Substitutions in a minibinder against a halobacterial DUF7344 protein

The target is a DUF7344 domain-containing protein from Halobacteria, possibly a single domain of it.

Target sequence: MTETTGAVTDAFTALTDPVRRYVLYYLTNQEAPVSFDSLTTQAAAWDTDSEPDAVDDETLAEVRTALYHVHLPKLADLGVITYEANPGEIALTDDTDSLDPFLEPARQADLGTGTPTEQV

Starting binder sequence: MKEIFEKILEELNREEIIEKLNLSEKEKKIIEKIKEAGEKLLKKPEEEISEEAYNIFMLFLIGISYIEKGKIKRAKGHIKRGFKREDEIIKAAN

Modelled complex:
């Protein structure tokens, strides 16, 4: 046997990068489809533990580049998202069964209690 | 689906990952117990594995992902939250 559990390997691949997780979190909590710009802004905000309005331009540019060249293509190759050729809109597919048991738990762990933010 | 535990355990056995966590002696004992629990979970039928076990192991996956990105402080936060749930993991594995 080779890698016969592609669905599990796909879930691990999708979830092992923070920015790819942020994409999936956003899409599962928004009306699909979403714009590339709104996705970039929210992902960058989560990446820096910032409000969307507080993310600096350098971070936005870095996340935008990573989404465009790496993360969105990888998620699309895994079959979990679709987007227009000239990417204006991104949506989850109906083919997310391998991710469904993990997404909400991961979201709660990552975003609900995921930052080492000082607690008073 | 429980094969995600196997992937997480593989990562937790990597010396370079463990070294970046700079674990105390107490934490080293905890991580060994967590690895044992993960091995037991791999032996269970998938329908016997609780949702809580998946939730707790997701903390380790998330932490590992941040280690790989060099975000060690954030990674330690998630990993230590998983350590605090040691008894829950052991109970879930039994």

All structures and binding outcomes here are computed predictions, not measurements.

The first candidate carries Y54K, and its predicted affinity is about the same as that of the starting design, which stays the reference. In the binder's fourth helix, Y54 rests against target F102, whereas the lysine finds no lasting partner. Nearby, binder I4 picks up target V8 and binder M1 lets go of target P101. The tyrosine seems dispensable, perhaps because other binder residues, including M58, also cover F102.

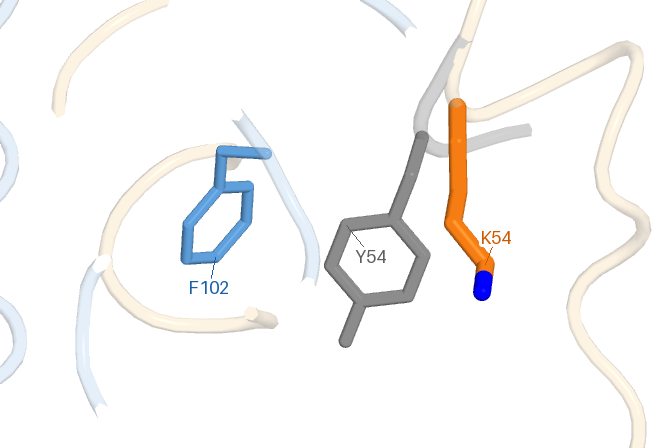
Y54K beside target F102, with the old side chain in gray, the new one in orange and target residues in blue. In every panel, a dashed line is a polar contact in that particular model; the description keeps to bonds found in a majority of the models.

Y66I/K69Y is predicted to impair binding severely. Both positions lie in the fourth helix. In the reference, Y66 sits against target P18 and D110 and hydrogen-bonds to target Y22 and D110, while K69 forms a salt bridge with target D17 and also touches P18. Isoleucine cannot make those hydrogen bonds, and tyrosine lacks the positive charge. The model cannot place this candidate reliably, and the pair does not show how much each substitution costs.

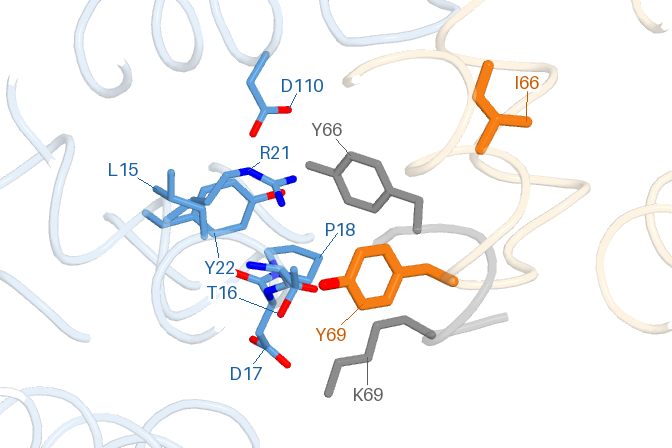
Y66I/K69Y overlaid on the reference pose, with target residues including D17, P18, Y22 and D110.

With E11V, in the binder's first helix, predicted binding is essentially unchanged, and the reference stays. The glutamate only grazes target F12, and the valine keeps no regular contact. Binder I4 trades target F102 for F12, while binder M1 and S65 lose target P101 and T16, respectively. Position 11 appears peripheral enough to accept either a charged or a small nonpolar side chain.

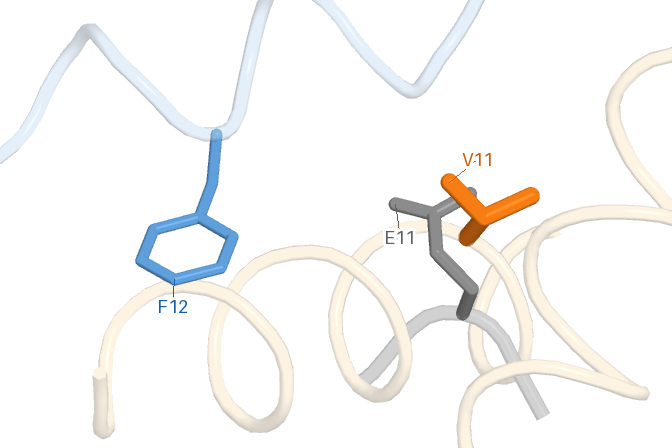
E11V with target F12.

I8F comes out behind in the prediction. I8, also in the first helix, just brushes target F12, and the larger phenylalanine establishes no lasting contact with the target. Binder I4 gains F12, but binder L61 loses target L15. The ring may disturb the packing around it, though these small shifts do not establish the cause.

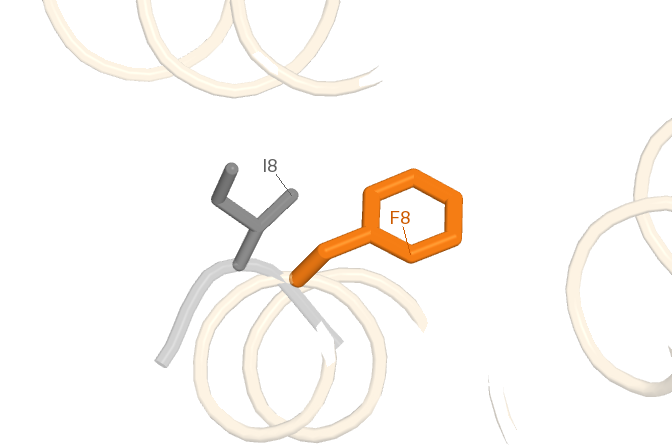
I8F, with no target residue near enough to be drawn.

Predicted affinity is far lower with Y66S, and no dependable bound arrangement emerges. This time binder K69 is intact, so replacing Y66 is enough to do the damage. Serine keeps a hydroxyl but holds it close to the backbone. It probably can neither reach target Y22 and D110 nor cover target P18 as the tyrosine ring does.

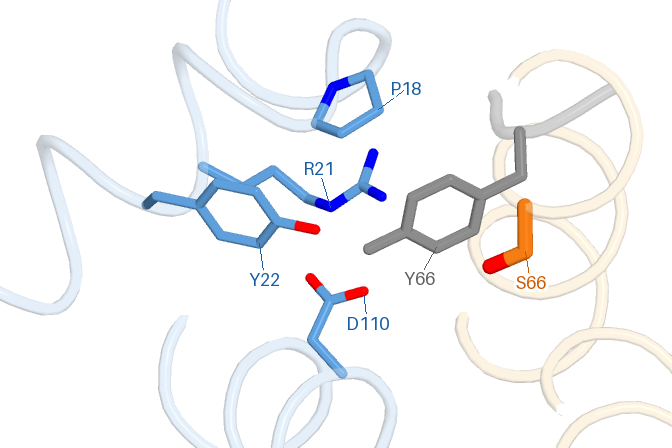
Y66S with target P18, R21, Y22 and D110.

The Y66A/R81F candidate is much less likely to bind, by the model, and its position on the target is uncertain. Alanine removes both the ring and the hydroxyl at binder position 66. In the fifth helix, phenylalanine replaces an arginine that lies against target T113. Given the serine result, losing Y66 could account for the whole drop, so little can be concluded about R81F.

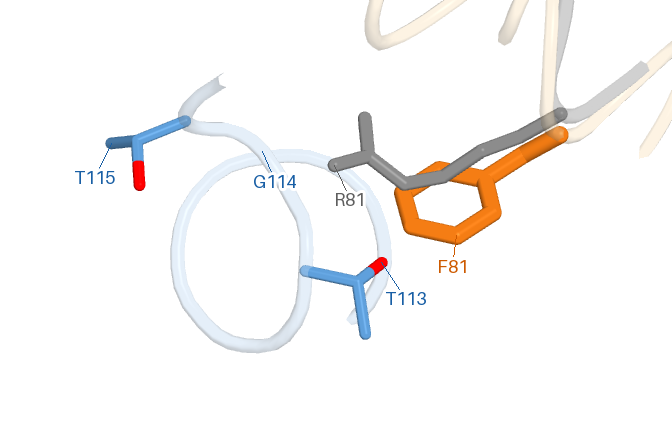
R81F overlaid on the reference pose, with target T113, G114 and T115.

R81I comes out level with the reference in the prediction and is not kept. The shorter, uncharged isoleucine gives up the arginine's contact with target T113 and makes no lasting one in its place. That contact, near the target's C-terminal end, seems to contribute little. This also fits the idea that Y66A is the main problem in the preceding pair.

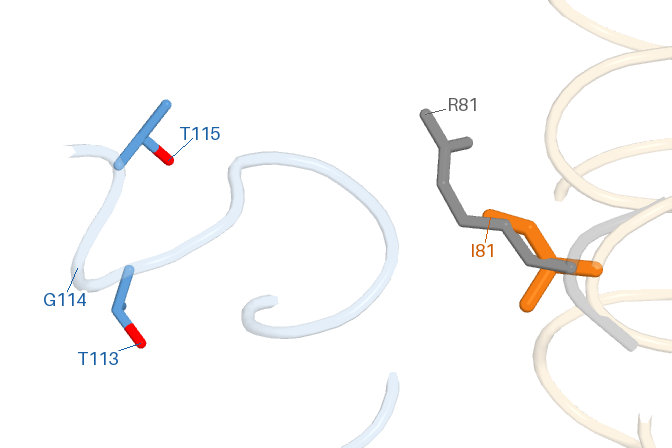
R81I with target T113, G114 and T115.

H78E, in the fifth helix, is predicted to impair binding. The histidine lies against target D110, while the glutamate touches target A109 instead. Binder R74 shifts too, gaining a hydrogen bond to the backbone of target D110 and losing one to the backbone of target D47. A plausible reading is that a negative charge is unwelcome so close to the D110 carboxylate, and the surrounding contacts rearrange at a cost.

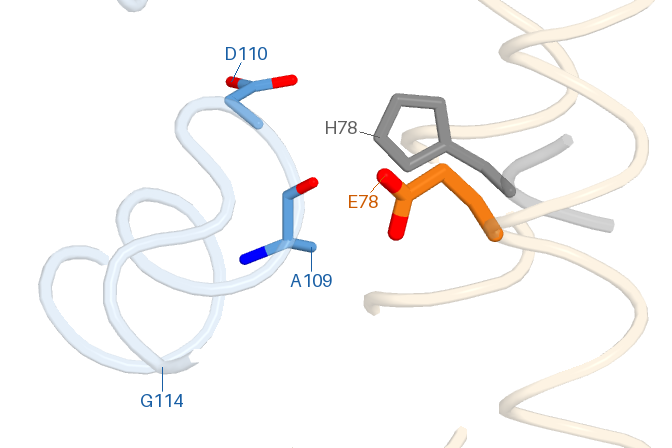
H78E with target A109, D110 and G114.

For I8Y, predicted affinity hardly moves, so the reference is retained. Where the isoleucine skims target F12, the tyrosine lightly touches both F12 and F102. Binder R81 gains a hydrogen bond to the backbone of target A109, while binder Y54, L61 and S65 lose target F102, L15 and T16, respectively. Since tyrosine is tolerated, bulk alone cannot explain the I8F result, and neither can the lost L15 contact, which both candidates share. The contacts leave the difference unexplained.

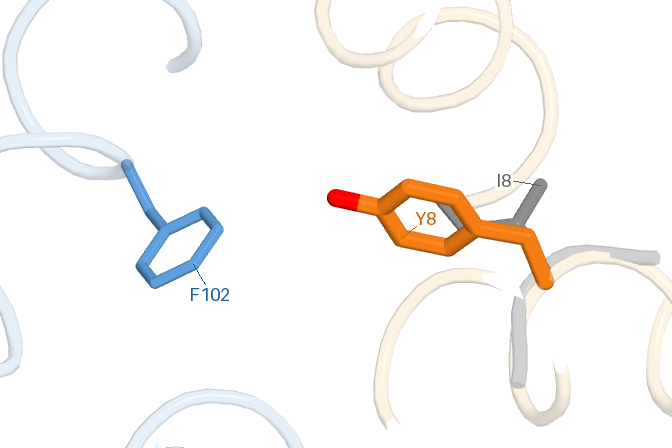
I8Y with target F102.

L61A/K71P falls far behind in the prediction, with no trustworthy model of the complex. Binder L61, in the fourth helix, nestles against target F12, L15 and T16, a largely nonpolar patch that alanine would leave mostly uncovered. Binder K71, in the loop after that helix, makes a salt bridge with target D47 and a hydrogen bond to its backbone. Proline removes the charge and restricts the loop's shape. Either substitution, or both, could be responsible.

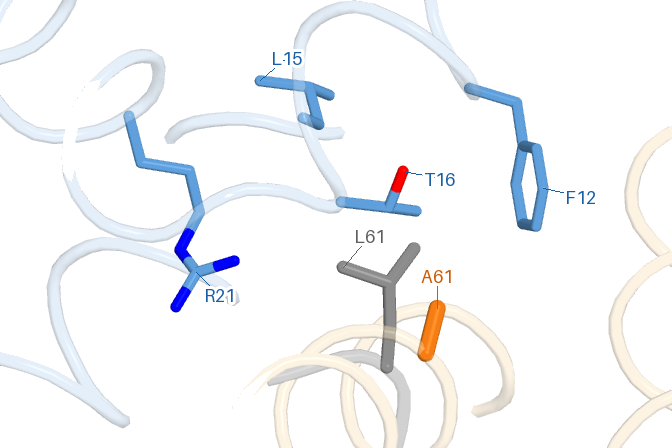
L61A with target F12, L15, T16 and R21.

I4L/Y66A is predicted to weaken binding sharply, and the model again settles on no clear placement. Binder I4, in the first helix, touches target F102, and leucine is a conservative replacement of the same size. Y66A, however, strips away the hydrogen bonds to target Y22 and D110. The tyrosine's loss is the likelier cause, which leaves the effect of I4L unknown.

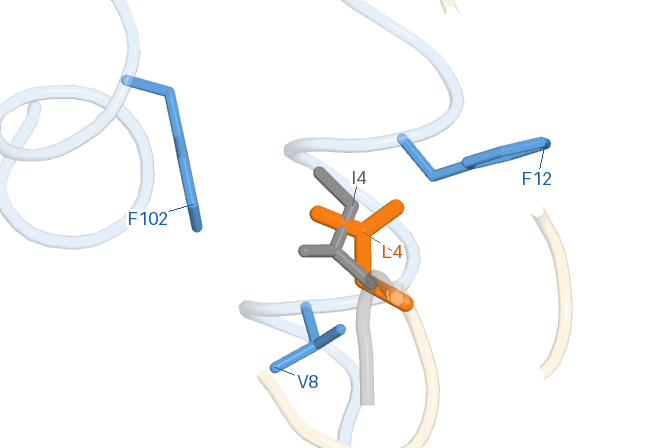
I4L overlaid on the reference pose, with target V8, F12 and F102.

L61D makes the binder far less likely to bind, by the model, and leaves its docking uncertain. Aspartate puts a short, charged side chain where the leucine meets target F12, L15 and T16. Burying a carboxylate there would mean shedding its water with no obvious compensation, besides losing the leucine's hydrophobic contact.

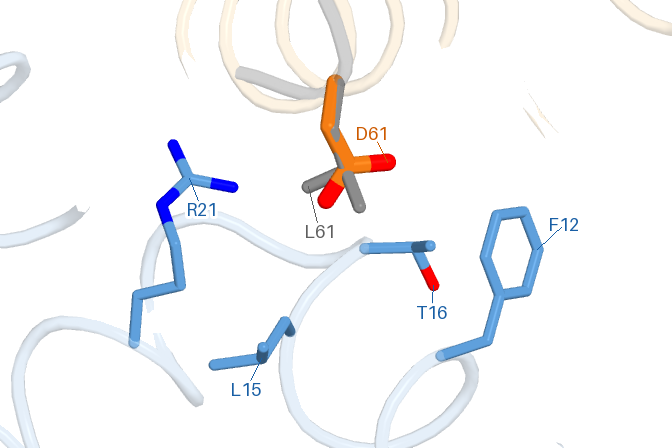
L61D overlaid on the reference pose, with target F12, L15, T16 and R21.

With L61Y, predicted affinity is also much lower, and no reliable complex is found. Tyrosine offers plenty of nonpolar surface, but it is longer and more rigid than leucine and ends in a hydroxyl. Together with the aspartate and the alanine-containing pair, this suggests that the site at target F12, L15 and T16 needs a nonpolar side chain of closely matched size and shape.

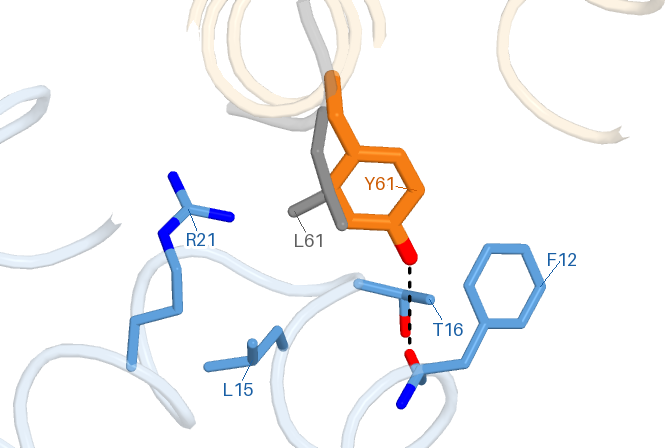
L61Y with target F12, L15, T16 and R21.

I31L/M58I is predicted to improve binding and becomes the new reference. Position 31, in the binder's third helix, has no regular contact with the target as either isoleucine or leucine. In the fourth helix, M58 touches target F102, and the isoleucine keeps that contact while adding target A106. Binder M1 also gains target V8. A compact, branched side chain may fit between F102 and A106 better than flexible methionine does. Neither substitution is tested alone, however, so I31L may contribute through the binder's own fold.

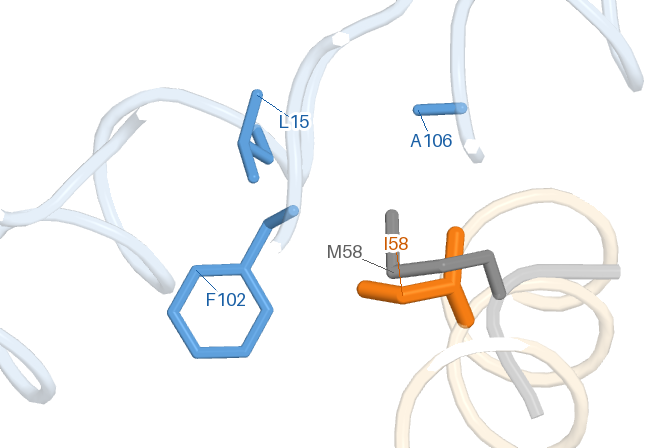
M58I with target L15, F102 and A106.

Against this new reference, M1L/I8K comes out far behind in the prediction and cannot be positioned with any certainty. At the binder's N-terminus, M1 lies against target V8, P101 and F102, and I8 now rests on target F12. Leucine preserves the nonpolar character of position 1, whereas lysine brings a charge into hydrophobic surroundings. That makes I8K the more suspect on chemical grounds, but the pair does not separate the two.

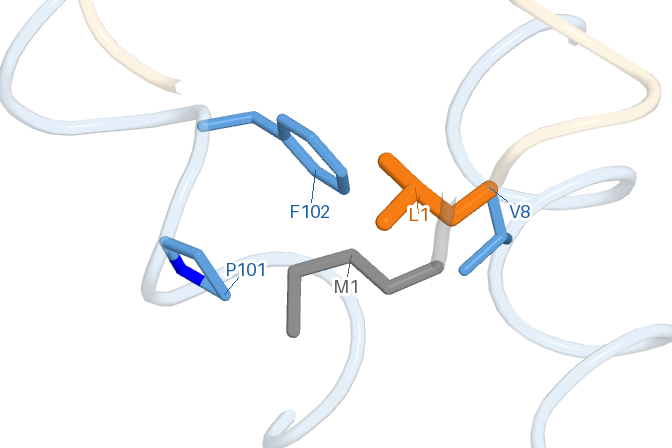
M1L overlaid on the reference pose, with target V8, P101 and F102.

Predicted affinity is higher with L41I, which is added to I31L/M58I in the reference. Neither leucine nor isoleucine at this third-helix position keeps any contact with the target. The differences appear at the binder's N-terminal end, where I4 gains target A11, E11 settles against target F12, and M1 loses target V8. The effect is presumably indirect, perhaps a small adjustment in how the binder's helices sit together, but the contacts do not reveal the mechanism.

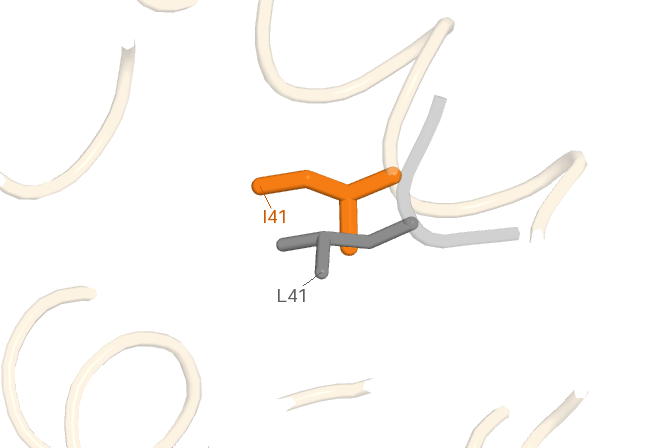
L41I, with no target residue close enough to be drawn.

The best design overall carries I31L/L41I/M58I. It comes out far ahead of the starting design in the prediction, and its interface is modelled with confidence.

Final binder sequence: MKEIFEKILEELNREEIIEKLNLSEKEKKILEKIKEAGEKILKKPEEEISEEAYNIFILFLIGISYIEKGKIKRAKGHIKRGFKREDEIIKAAN

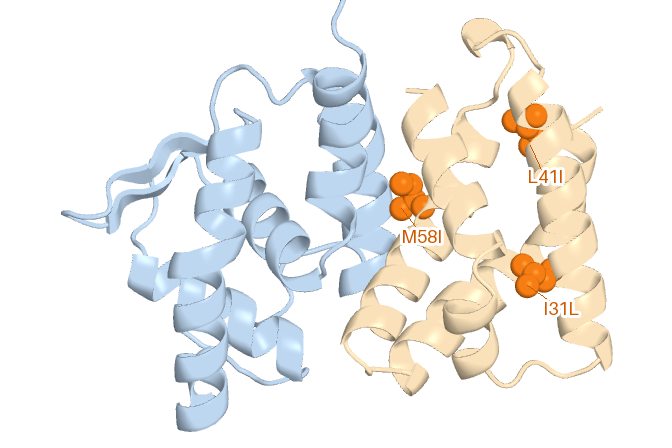
The final complex, with the target in pale blue, the binder in pale orange and the side chains that differ from the start as orange spheres.

For this target, the predictions favor a binder whose fourth helix combines close nonpolar packing with well-placed polar groups. The clearest preferences are leucine at binder position 61, against target F12, L15 and T16, and tyrosine at 66, covering target P18 and hydrogen-bonding to Y22 and D110. Isoleucine at 58 reaches target F102 and A106 and is favored together with L31, while I41 helps from outside the interface. Binder M1, I4 and I8 extend the nonpolar contact over target A11, F12, P101 and F102.

The best design also keeps binder I62 and S65 against target R21, and uses K69, K71 and R74 to form salt bridges with target D17, D47 and D49, respectively. Positive side chains suit this acidic surface, although none of these positions is tested alone. Binder positions 11, 54 and 81 tolerate the single substitutions tried. The predictions argue against replacing Y66, putting a charged, much smaller or aromatic residue at 61, and placing an acidic residue at 78 beside target D110. Position 8 calls for caution: tyrosine is neutral, but phenylalanine is disfavored and lysine is suspect.